Substitutions in a nanobody against elongation factor 1-beta

The target was elongation factor 1-beta from a Candidatus Woesearchaeota archaeon.

Target sequence: MGKAYVIITLRIMPSSPEADLAHLQHHVDELVTKFAVKPGQFETKPFAFGLKALEVTFMMEESKGSTEPLEDDIKKIHDVENVEVTRIDRALG

Starting nanobody, numbered sequentially along the chain: QVQLQESGGGLVQAGGSLRLSCAASGNIFSKGIIGWYRQAPGKEREFVASILRSGSTSYADSVKGRFTISRDNAKNTVYLQMNSLKPEDTAVYYCAVHYYGRVASSGDHTYWGQGTQVTVSS

This is the structural model for those sequences.
């Protein structure tokens, strides 16, 4: 009867190469905190097409349901072109 | 499945201009990032230019100020205007599209055209 957890990685593509990734990270962190059991881990990686992407990995309770509401909220941030889920793993609990 | 068809390549003198076109078989501009790459003999494929859904553009440093990417949404076509061409621009130019998916599960969601040769003589 323990809680089930999932590990999620989101790849967040900025809307331009000049996007302020630190400011974007701050916004995304605020949104992720509402879903995650602890602070998300962020990384900036080269993506393609002349862009870098911001990645966040976090753990959430499976009972919280889909990450689609979080993804939609991140997409509303001014400097975001798209959000893709690159990892969904069930954590052994 | 989208198909990409490049055209407009050819032989041109240094200092000249060419316009490449990439016609898509379906609506590509609402579905992802579209761009151009090139590959010279013996070199790895390199990024040239891209255009996002928003219309924002990106360019490799080596082509900034000389190349312009643009699009015609009604024709599902992206263009690369190449001015002030140099011998080092000689390469096969590829159109590419990365489809946005919600889940990037298995494999690469990037699709490539067959390429068009650009040769710049000195």
């Amino acid at each position: 009867m323990g809680k089930a957890y999932v590990i999620i990685t989101l790849r967040i593509m900025p809307s331009s190469p000049e996007a302020d990734l630190a400011h974007l990270q701050h916004h995304v962190d605020e949104l992720v905190t509402k879903f995650a059991v602890k602070p998300g881990q962020f990384e900036t990686k080269p993506f393609a097409f002349g862009l870098k992407a911001l990645e966040v990995t976090f753990m959430m309770e499976e009972s919280k349901g889909s990450t689609e509401p979080l993804e939609d909220d991140i997409k509303k941030i001014h400097d975001v072109e798209n959000v893709e889920v690159t990892r969904i793993d069930r954590a052994l609990g | 499945q989208v198909q990409l068809q490049e055209s407009g390549g050819g032989l041109v003198q240094a200092g000249g201009s060419l316009r490449l076109s990439c016609a898509a078989s379906g609506n590509i501009f609402s579905k992802g990032i579209i761009g151009w790459y090139r590959q010279a003999p013996g070199k790895e494929r390199e990024f040239v230019a891209s255009i996002l859904r928003s219309g924002s553009t990106s360019y490799a440093d080596s082509v900034k100020g000389r190349f312009t990417i643009s699009r015609d949404n009604a024709k599902n076509t992206v263009y690369l205007q190449m001015n002030s061409l140099k011998p080092e621009d000689t390469a096969v130019y590829y159109c590419a599209v990365h489809y946005y998916g919600r889940v990037a599960s298995s494999g690469d969601h990037t699709y490539w055209g067959q390429g068009t040769q650009v040769t710049v003589s000195s």

All structures and binding effects here are computed estimates that only experiments could confirm.

Trial 1. Changing H to N at position 98 and T to I at position 110, both in the binder's CDR3, was predicted to impair binding. N98 still lay against target F47 and F49 but lost the histidine's hydrogen bond to target E84, perhaps because asparagine is shorter. T110 had only grazed target F49, and I110 found no lasting partner. The starting nanobody remained the working design.

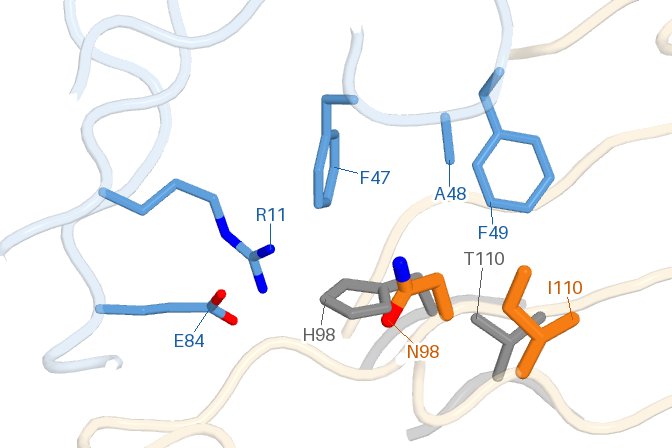
H to N at position 98 and T to I at position 110 near target F47, F49 and E84, with old side chains gray, new ones orange and target residues blue. In every panel, a dashed line is a polar contact in that particular model; the text follows the consensus of the predictions, so the two can differ.

Trial 2. Y to T at position 100 with R to A at position 102 was predicted to be severely damaging. The variant had no reliable modelled placement on the target. In the working design, CDR3 residue Y100 rested on target M13, E81 and N82, while R102 formed salt bridges with E68 and E71 on a target helix. Removing both the ring and the positive charge probably left the loop poorly anchored.

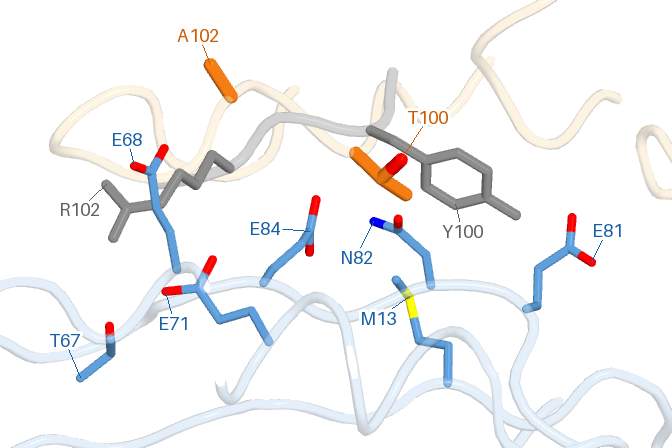
Y to T at position 100 and R to A at position 102, overlaid on the earlier pose near target M13, E68, E71 and E81.

Trial 3. Y to F at position 100 and G to T at position 101 were together predicted to improve binding. F100 kept a ring against target E81 and N82, although the contact with M13 and the hydrogen bond to E81 disappeared. Where glycine had only brushed the target, the T101 backbone hydrogen-bonded to target E84. Threonine is less flexible and may have steadied CDR3, offsetting the loss of binder R102's hydrogen bond to target T67. Both substitutions entered the working design.

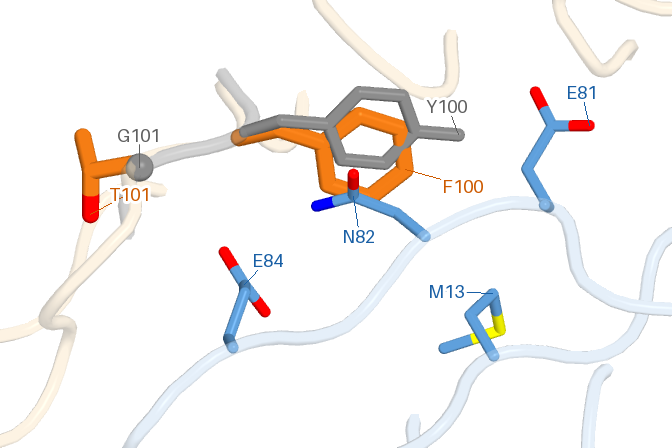
Y to F at position 100 and G to T at position 101 beside target M13, E81, N82 and E84.

Trial 4. The combination of R to G at position 53, S to D at position 54, Y to G at position 99 and A to S at position 104 was predicted to destabilize the complex. In CDR2, G53 lacked the arginine's salt bridge and hydrogen bonds to target E81, and D54 put a negative charge near that same glutamate, a plausible source of repulsion. In CDR3, position 99 stayed marginal, while S104 kept the backbone bond to target V85 but stopped pressing on E84. None was kept.

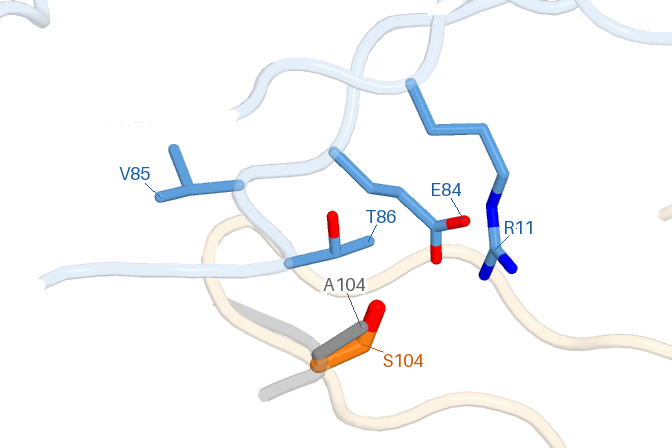
A to S at position 104 near target E84, V85 and T86.

Trial 5. L to Q at position 52 with T to G at position 101 was predicted to impair binding. In CDR2, Q52 preserved the leucine's contacts with target S15, L51 and E81 and added hydrogen bonds to the backbone of P14 and S15. G101, however, lost the backbone bond to target E84. That loss, or the cost of taking a polar amide out of water, may have outweighed the new bonds.

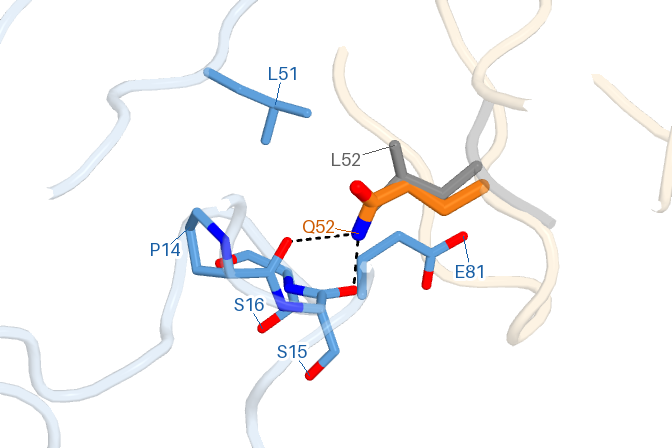
L to Q at position 52 among target P14, S15, L51 and E81.

Trial 6. Substituting L to M at position 52 and F to V at position 100 was predicted to destabilize the complex greatly. No trustworthy bound arrangement emerged, so the new contacts are unknown. Both positions stayed hydrophobic, which suggests that shape mattered too: methionine is more flexible than leucine, and valine cannot cover target E81 and N82 as a ring does.

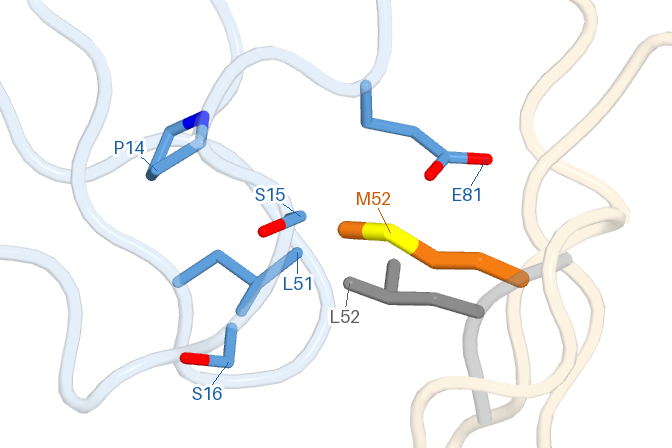
L to M at position 52 near target S15, L51 and E81.

Trial 7. G to L at position 35, L to F at position 52, S to K at position 56 and A to V at position 104 were jointly predicted to be highly damaging. F52 reached target S16 and P17 but left L51, K56 gave up the serine's contact with S16, and V104 behaved like alanine. Binder I33 and S50 both lost their hold on target F49. The bulk added at CDR1 position 35, where glycine had lain close to F49, may have displaced that ring.

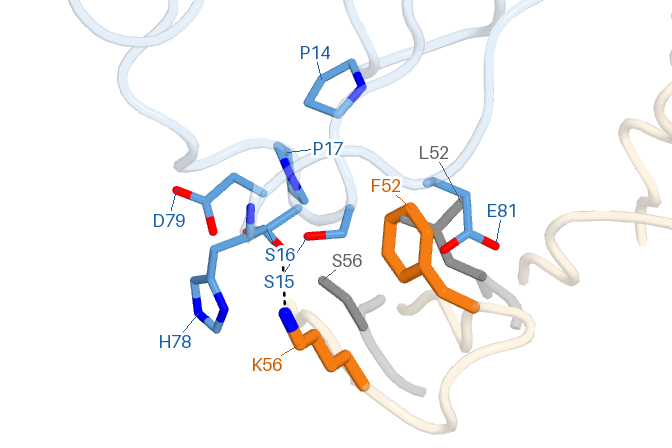
L to F at position 52 and S to K at position 56 near target S15, S16, P17 and E81.

Trial 8. I to V at position 34, G to D at position 35, Y to D at position 99 and F to Y at position 100 were predicted to impair binding severely. The complex could not be modelled with confidence. Tyrosine had been accommodated at position 100 in the starting design, so the aspartates were likelier culprits. D35 would bring a charge toward the hydrophobic target F49, and D99 would sit near the negative target E84.

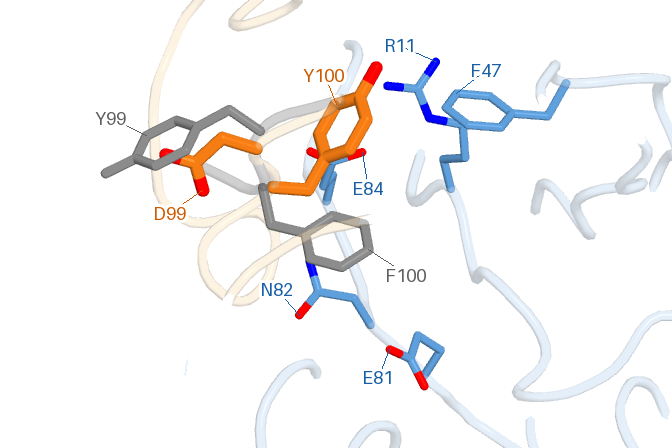
F to Y at position 100 and Y to D at position 99, overlaid on the earlier pose near target E81, N82 and E84.

Trial 9. Pairing S to T at position 50 with R to K at position 102 was predicted to be very damaging. T50, in CDR2, still touched target F49 but no longer hydrogen-bonded to its backbone. K102 lost the salt bridges to target E68 and E71 and the backbone bond to V85. Lysine retains the charge, but apparently could not replace arginine's broad guanidinium group here. Even these conservative substitutions removed specific bonds.

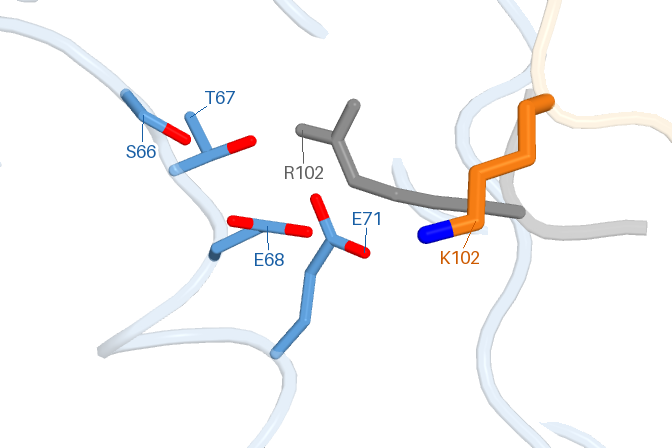
R to K at position 102 near target T67, E68 and E71.

Trial 10. F to R at position 100 with V to I at position 103 was predicted to destabilize the complex sharply, and its bound position was left uncertain. F100 had rested on target E81 and N82, whereas V103 had only skimmed V85 and I88. Arginine might seem suited to such an acidic neighborhood, but exchanging the ring for a flexible, charged chain was the more drastic change and the likelier cause.

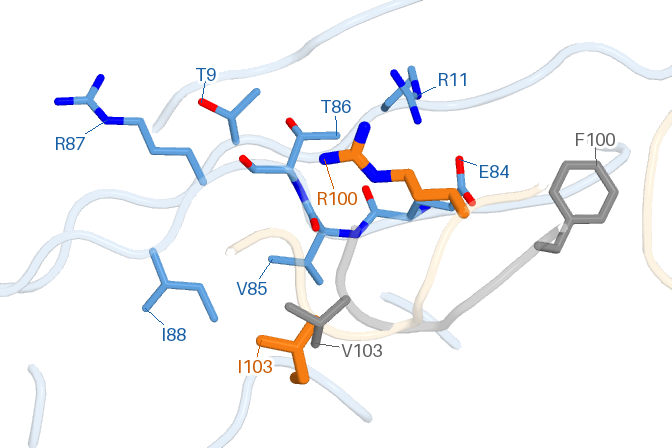
F to R at position 100 and V to I at position 103, overlaid on the earlier pose near target E84, V85 and I88.

Trial 11. V to I at position 103 and T to I at position 110 were predicted to be advantageous. With its extra carbon, I103 settled against V85 on a target strand, a good hydrophobic match. I110 did not maintain the threonine's contact with target F49, but nearby binder D108 gained a salt bridge to target R11. Either substitution could have contributed, and both were carried forward.

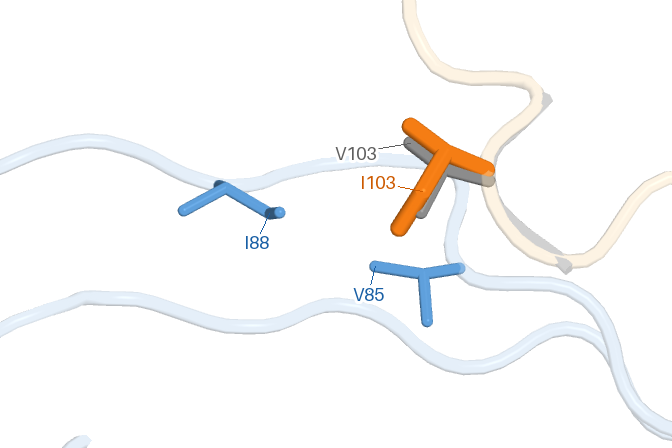
V to I at position 103 beside target V85 and I88.

Trial 12. I to L at position 34 with S to R at position 58 was predicted to impair binding. L34 remained at the fringe of target F49. In CDR2, R58 reached farther than serine, lying against target P17 and G50 and hydrogen-bonding to the G50 backbone. Meanwhile, binder I33, S54 and S56 lost contacts with target L51, S15 and S16, respectively. These losses may have outweighed the gain, and the working design was unchanged.

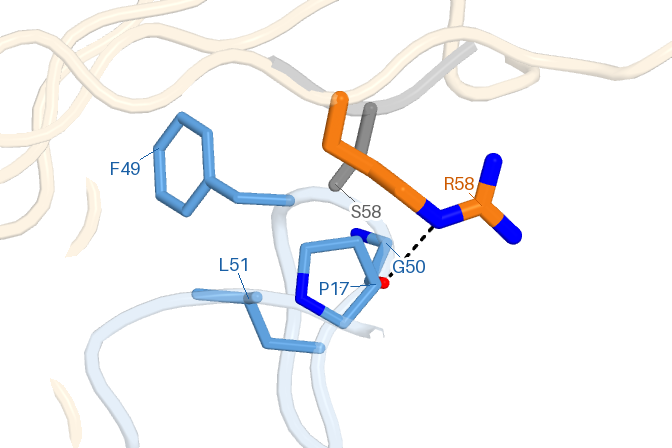
S to R at position 58 near target P17, G50 and L51.

Trial 13. Introducing R to Y at position 102 and A to Y at position 104 was predicted to be severely damaging. The model offered no dependable pose. Tyrosine could not reproduce R102's salt bridges to target E68 and E71. Both original residues had also bonded backbone to backbone with target V85, a close approach that the large rings may have obstructed.

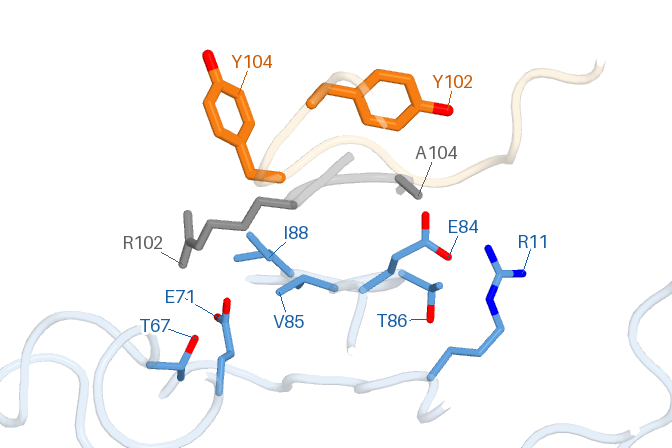
R to Y at position 102 and A to Y at position 104, overlaid on the earlier pose near target E71, E84 and V85.

Trial 14. L to E at position 52 and F to A at position 100 were predicted to impair binding greatly. E52 still touched target S15 and L51 but brought its negative charge close to target E81. A100 contacted target N82 and E84 and no longer reached E81. That glutamate thus exchanged nonpolar neighbors for a probably repulsive one.

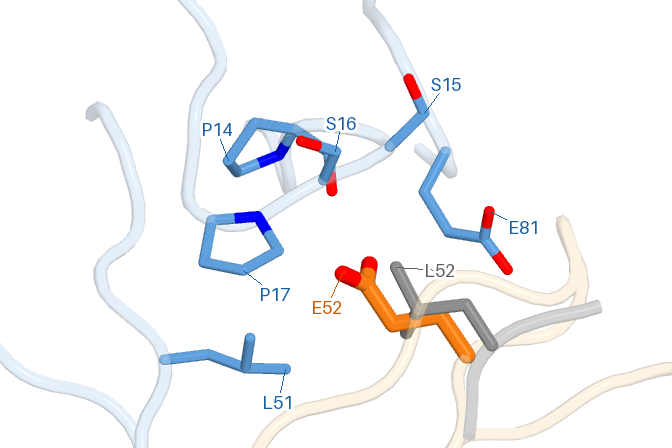
L to E at position 52 near target S15, L51 and E81.

Trial 15. Together, I to G at position 33, L to T at position 52, R to K at position 53 and S to R at position 56 were predicted to destabilize the complex strongly. G33, in CDR1, forfeited the isoleucine's packing against target F47, F49 and L51. T52 hydrogen-bonded to target E81 but left S15 and L51, K53 lost the backbone bond to E81, and R56 bonded to S15. Binder S50 and A96 also lost interactions with target F49. The new polar contacts apparently could not compensate for uncovering this hydrophobic patch.

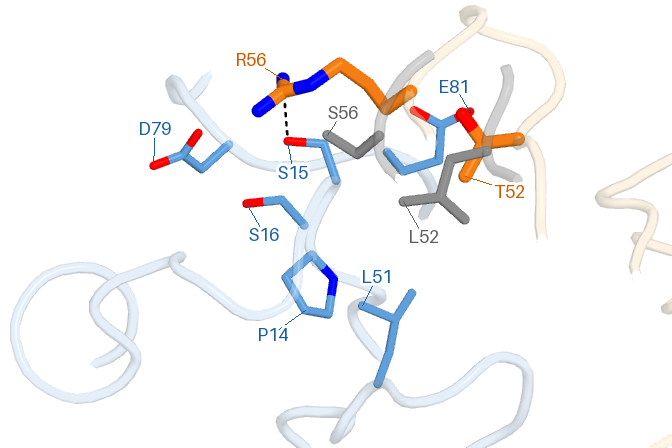
L to T at position 52 and S to R at position 56 near target S15, L51 and E81.

Trial 16. L to W at position 52, V to L at position 97, F to K at position 100 and R to A at position 102 were predicted to be highly damaging. No credible complex was obtained. V97 had been peripheral, but the others had engaged target L51, E81, N82, E68 and E71. Crowding by tryptophan, loss of the ring and loss of the salt bridges were all plausible causes.

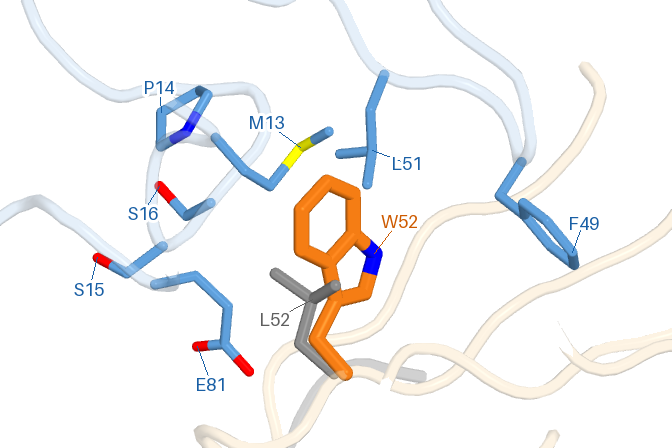
L to W at position 52, overlaid on the earlier pose near target S15, L51 and E81.

Trial 17. G to A at position 32, R to G at position 53, S to R at position 58 and H to N at position 109 were predicted to stabilize the complex. Positions 32 and 109 had no persistent target contact before or after. G53 kept the backbone bond to target E81, and binder S54 gained backbone and side-chain bonds to it. R58 lay along target P17, G50 and L51 and bonded to the G50 backbone. Binder F100 reached target M13, although S105 lost its contacts with target V85 and T86.

G53 and R58 had appeared in the unfavorable trials 4 and 12, so their companions probably mattered. Here, for instance, position 54 was serine rather than aspartate. All four substitutions joined the working design.

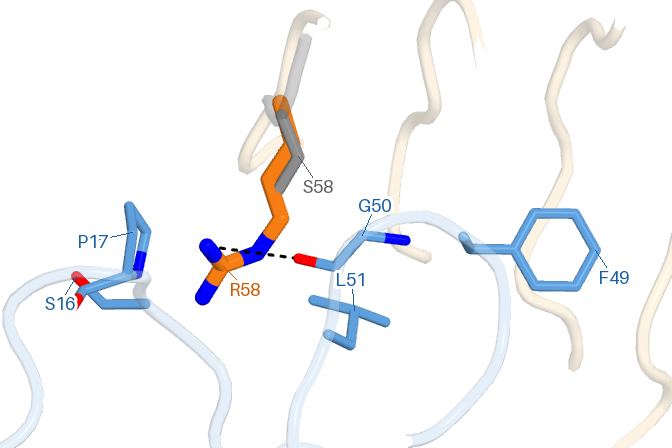
S to R at position 58 beside target P17, G50 and L51.

Trial 18. G to L at position 35, L to G at position 52, S to T at position 54 and R to Y at position 58 were predicted to impair binding severely. The nanobody shifted on the target. G52 and T54 kept only faint contact with target E81, and Y58 moved to S15 and S16, losing the bond to G50. L35 met target L51, while binder I33 left target M13, F47 and F49. As in trial 7, leucine at position 35 may have crowded the space for F49.

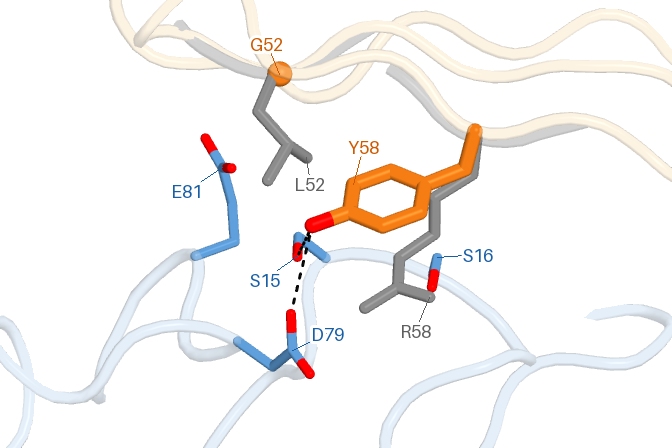
R to Y at position 58 and L to G at position 52 near target S15, S16 and E81, with the old binder overlaid on the new pose.

Trial 19. I to L at position 33, H to Y at position 98, I to Y at position 103 and I to F at position 110 were predicted to be very damaging. L33 lost target M13, yet the rings all added contacts: Y98 with target R11, Y103 with I88 and F110 with F47. Binder S105 and S106 lost their backbone bonds to target R11, and S56 its bond to S15. The larger side chains may have distorted CDR3, although the contacts did not clearly explain so large a decline.

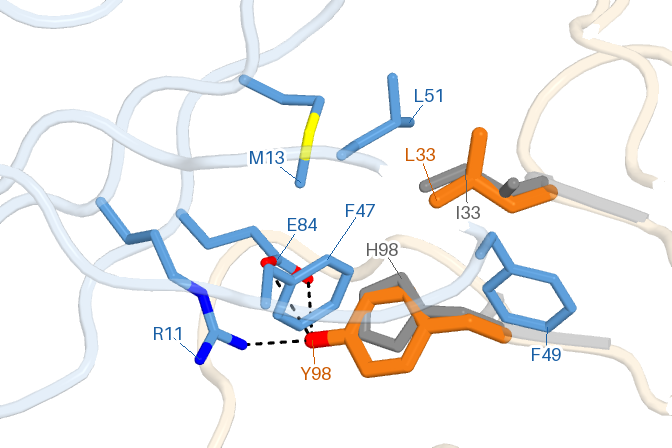
H to Y at position 98 and I to L at position 33 near target R11, M13, F49 and E84.

The best design overall was that of trial 17, which included the substitutions from trials 3 and 11. It had a confidently modelled interface and was predicted to bind far better than the starting nanobody.

Final sequence: QVQLQESGGGLVQAGGSLRLSCAASGNIFSKAIIGWYRQAPGKEREFVASILGSGSTRYADSVKGRFTISRDNAKNTVYLQMNSLKPEDTAVYYCAVHYFTRIASSGDNIYWGQGTQVTVSS

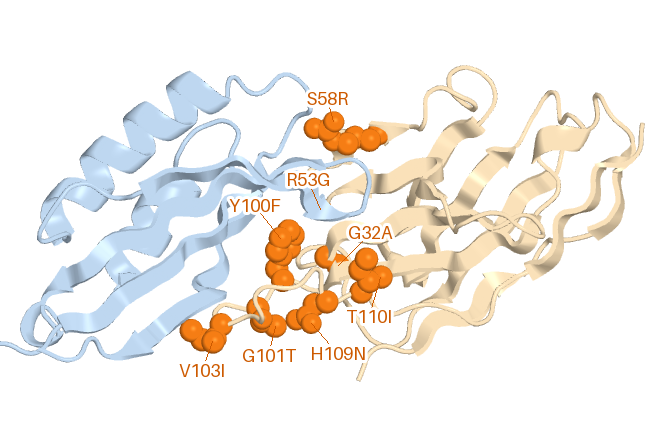
The final complex, with the target pale blue, the binder pale orange and side chains that differ from the start as orange spheres.

Because substitutions always came in groups, the preferences at single positions are inferences. Around target F47, F49 and L51, the predictions favor a close hydrophobic fit built from binder I33, Y37, F47, A96, H98 and I110. Binder Y37 and S50 hydrogen-bond to the F49 backbone, H98 to target E84, and R58 to the target G50 backbone. Position 35 appears best left as glycine.

Near target E81 and N82, the predictions favor leucine at binder position 52, serine at 54 and an aromatic ring at 100. Along the target's E84 and V85 strand, they favor T101, a hydrophobic I103 and a small A104, with arginine at 102 reaching E68 and E71 and the following loop backbone bonding to target R11. They disfavor acidic side chains near target E81 or E84, removal of the ring at 100 or the arginine at 102, and extra bulk that wins new contacts at the expense of existing backbone hydrogen bonds.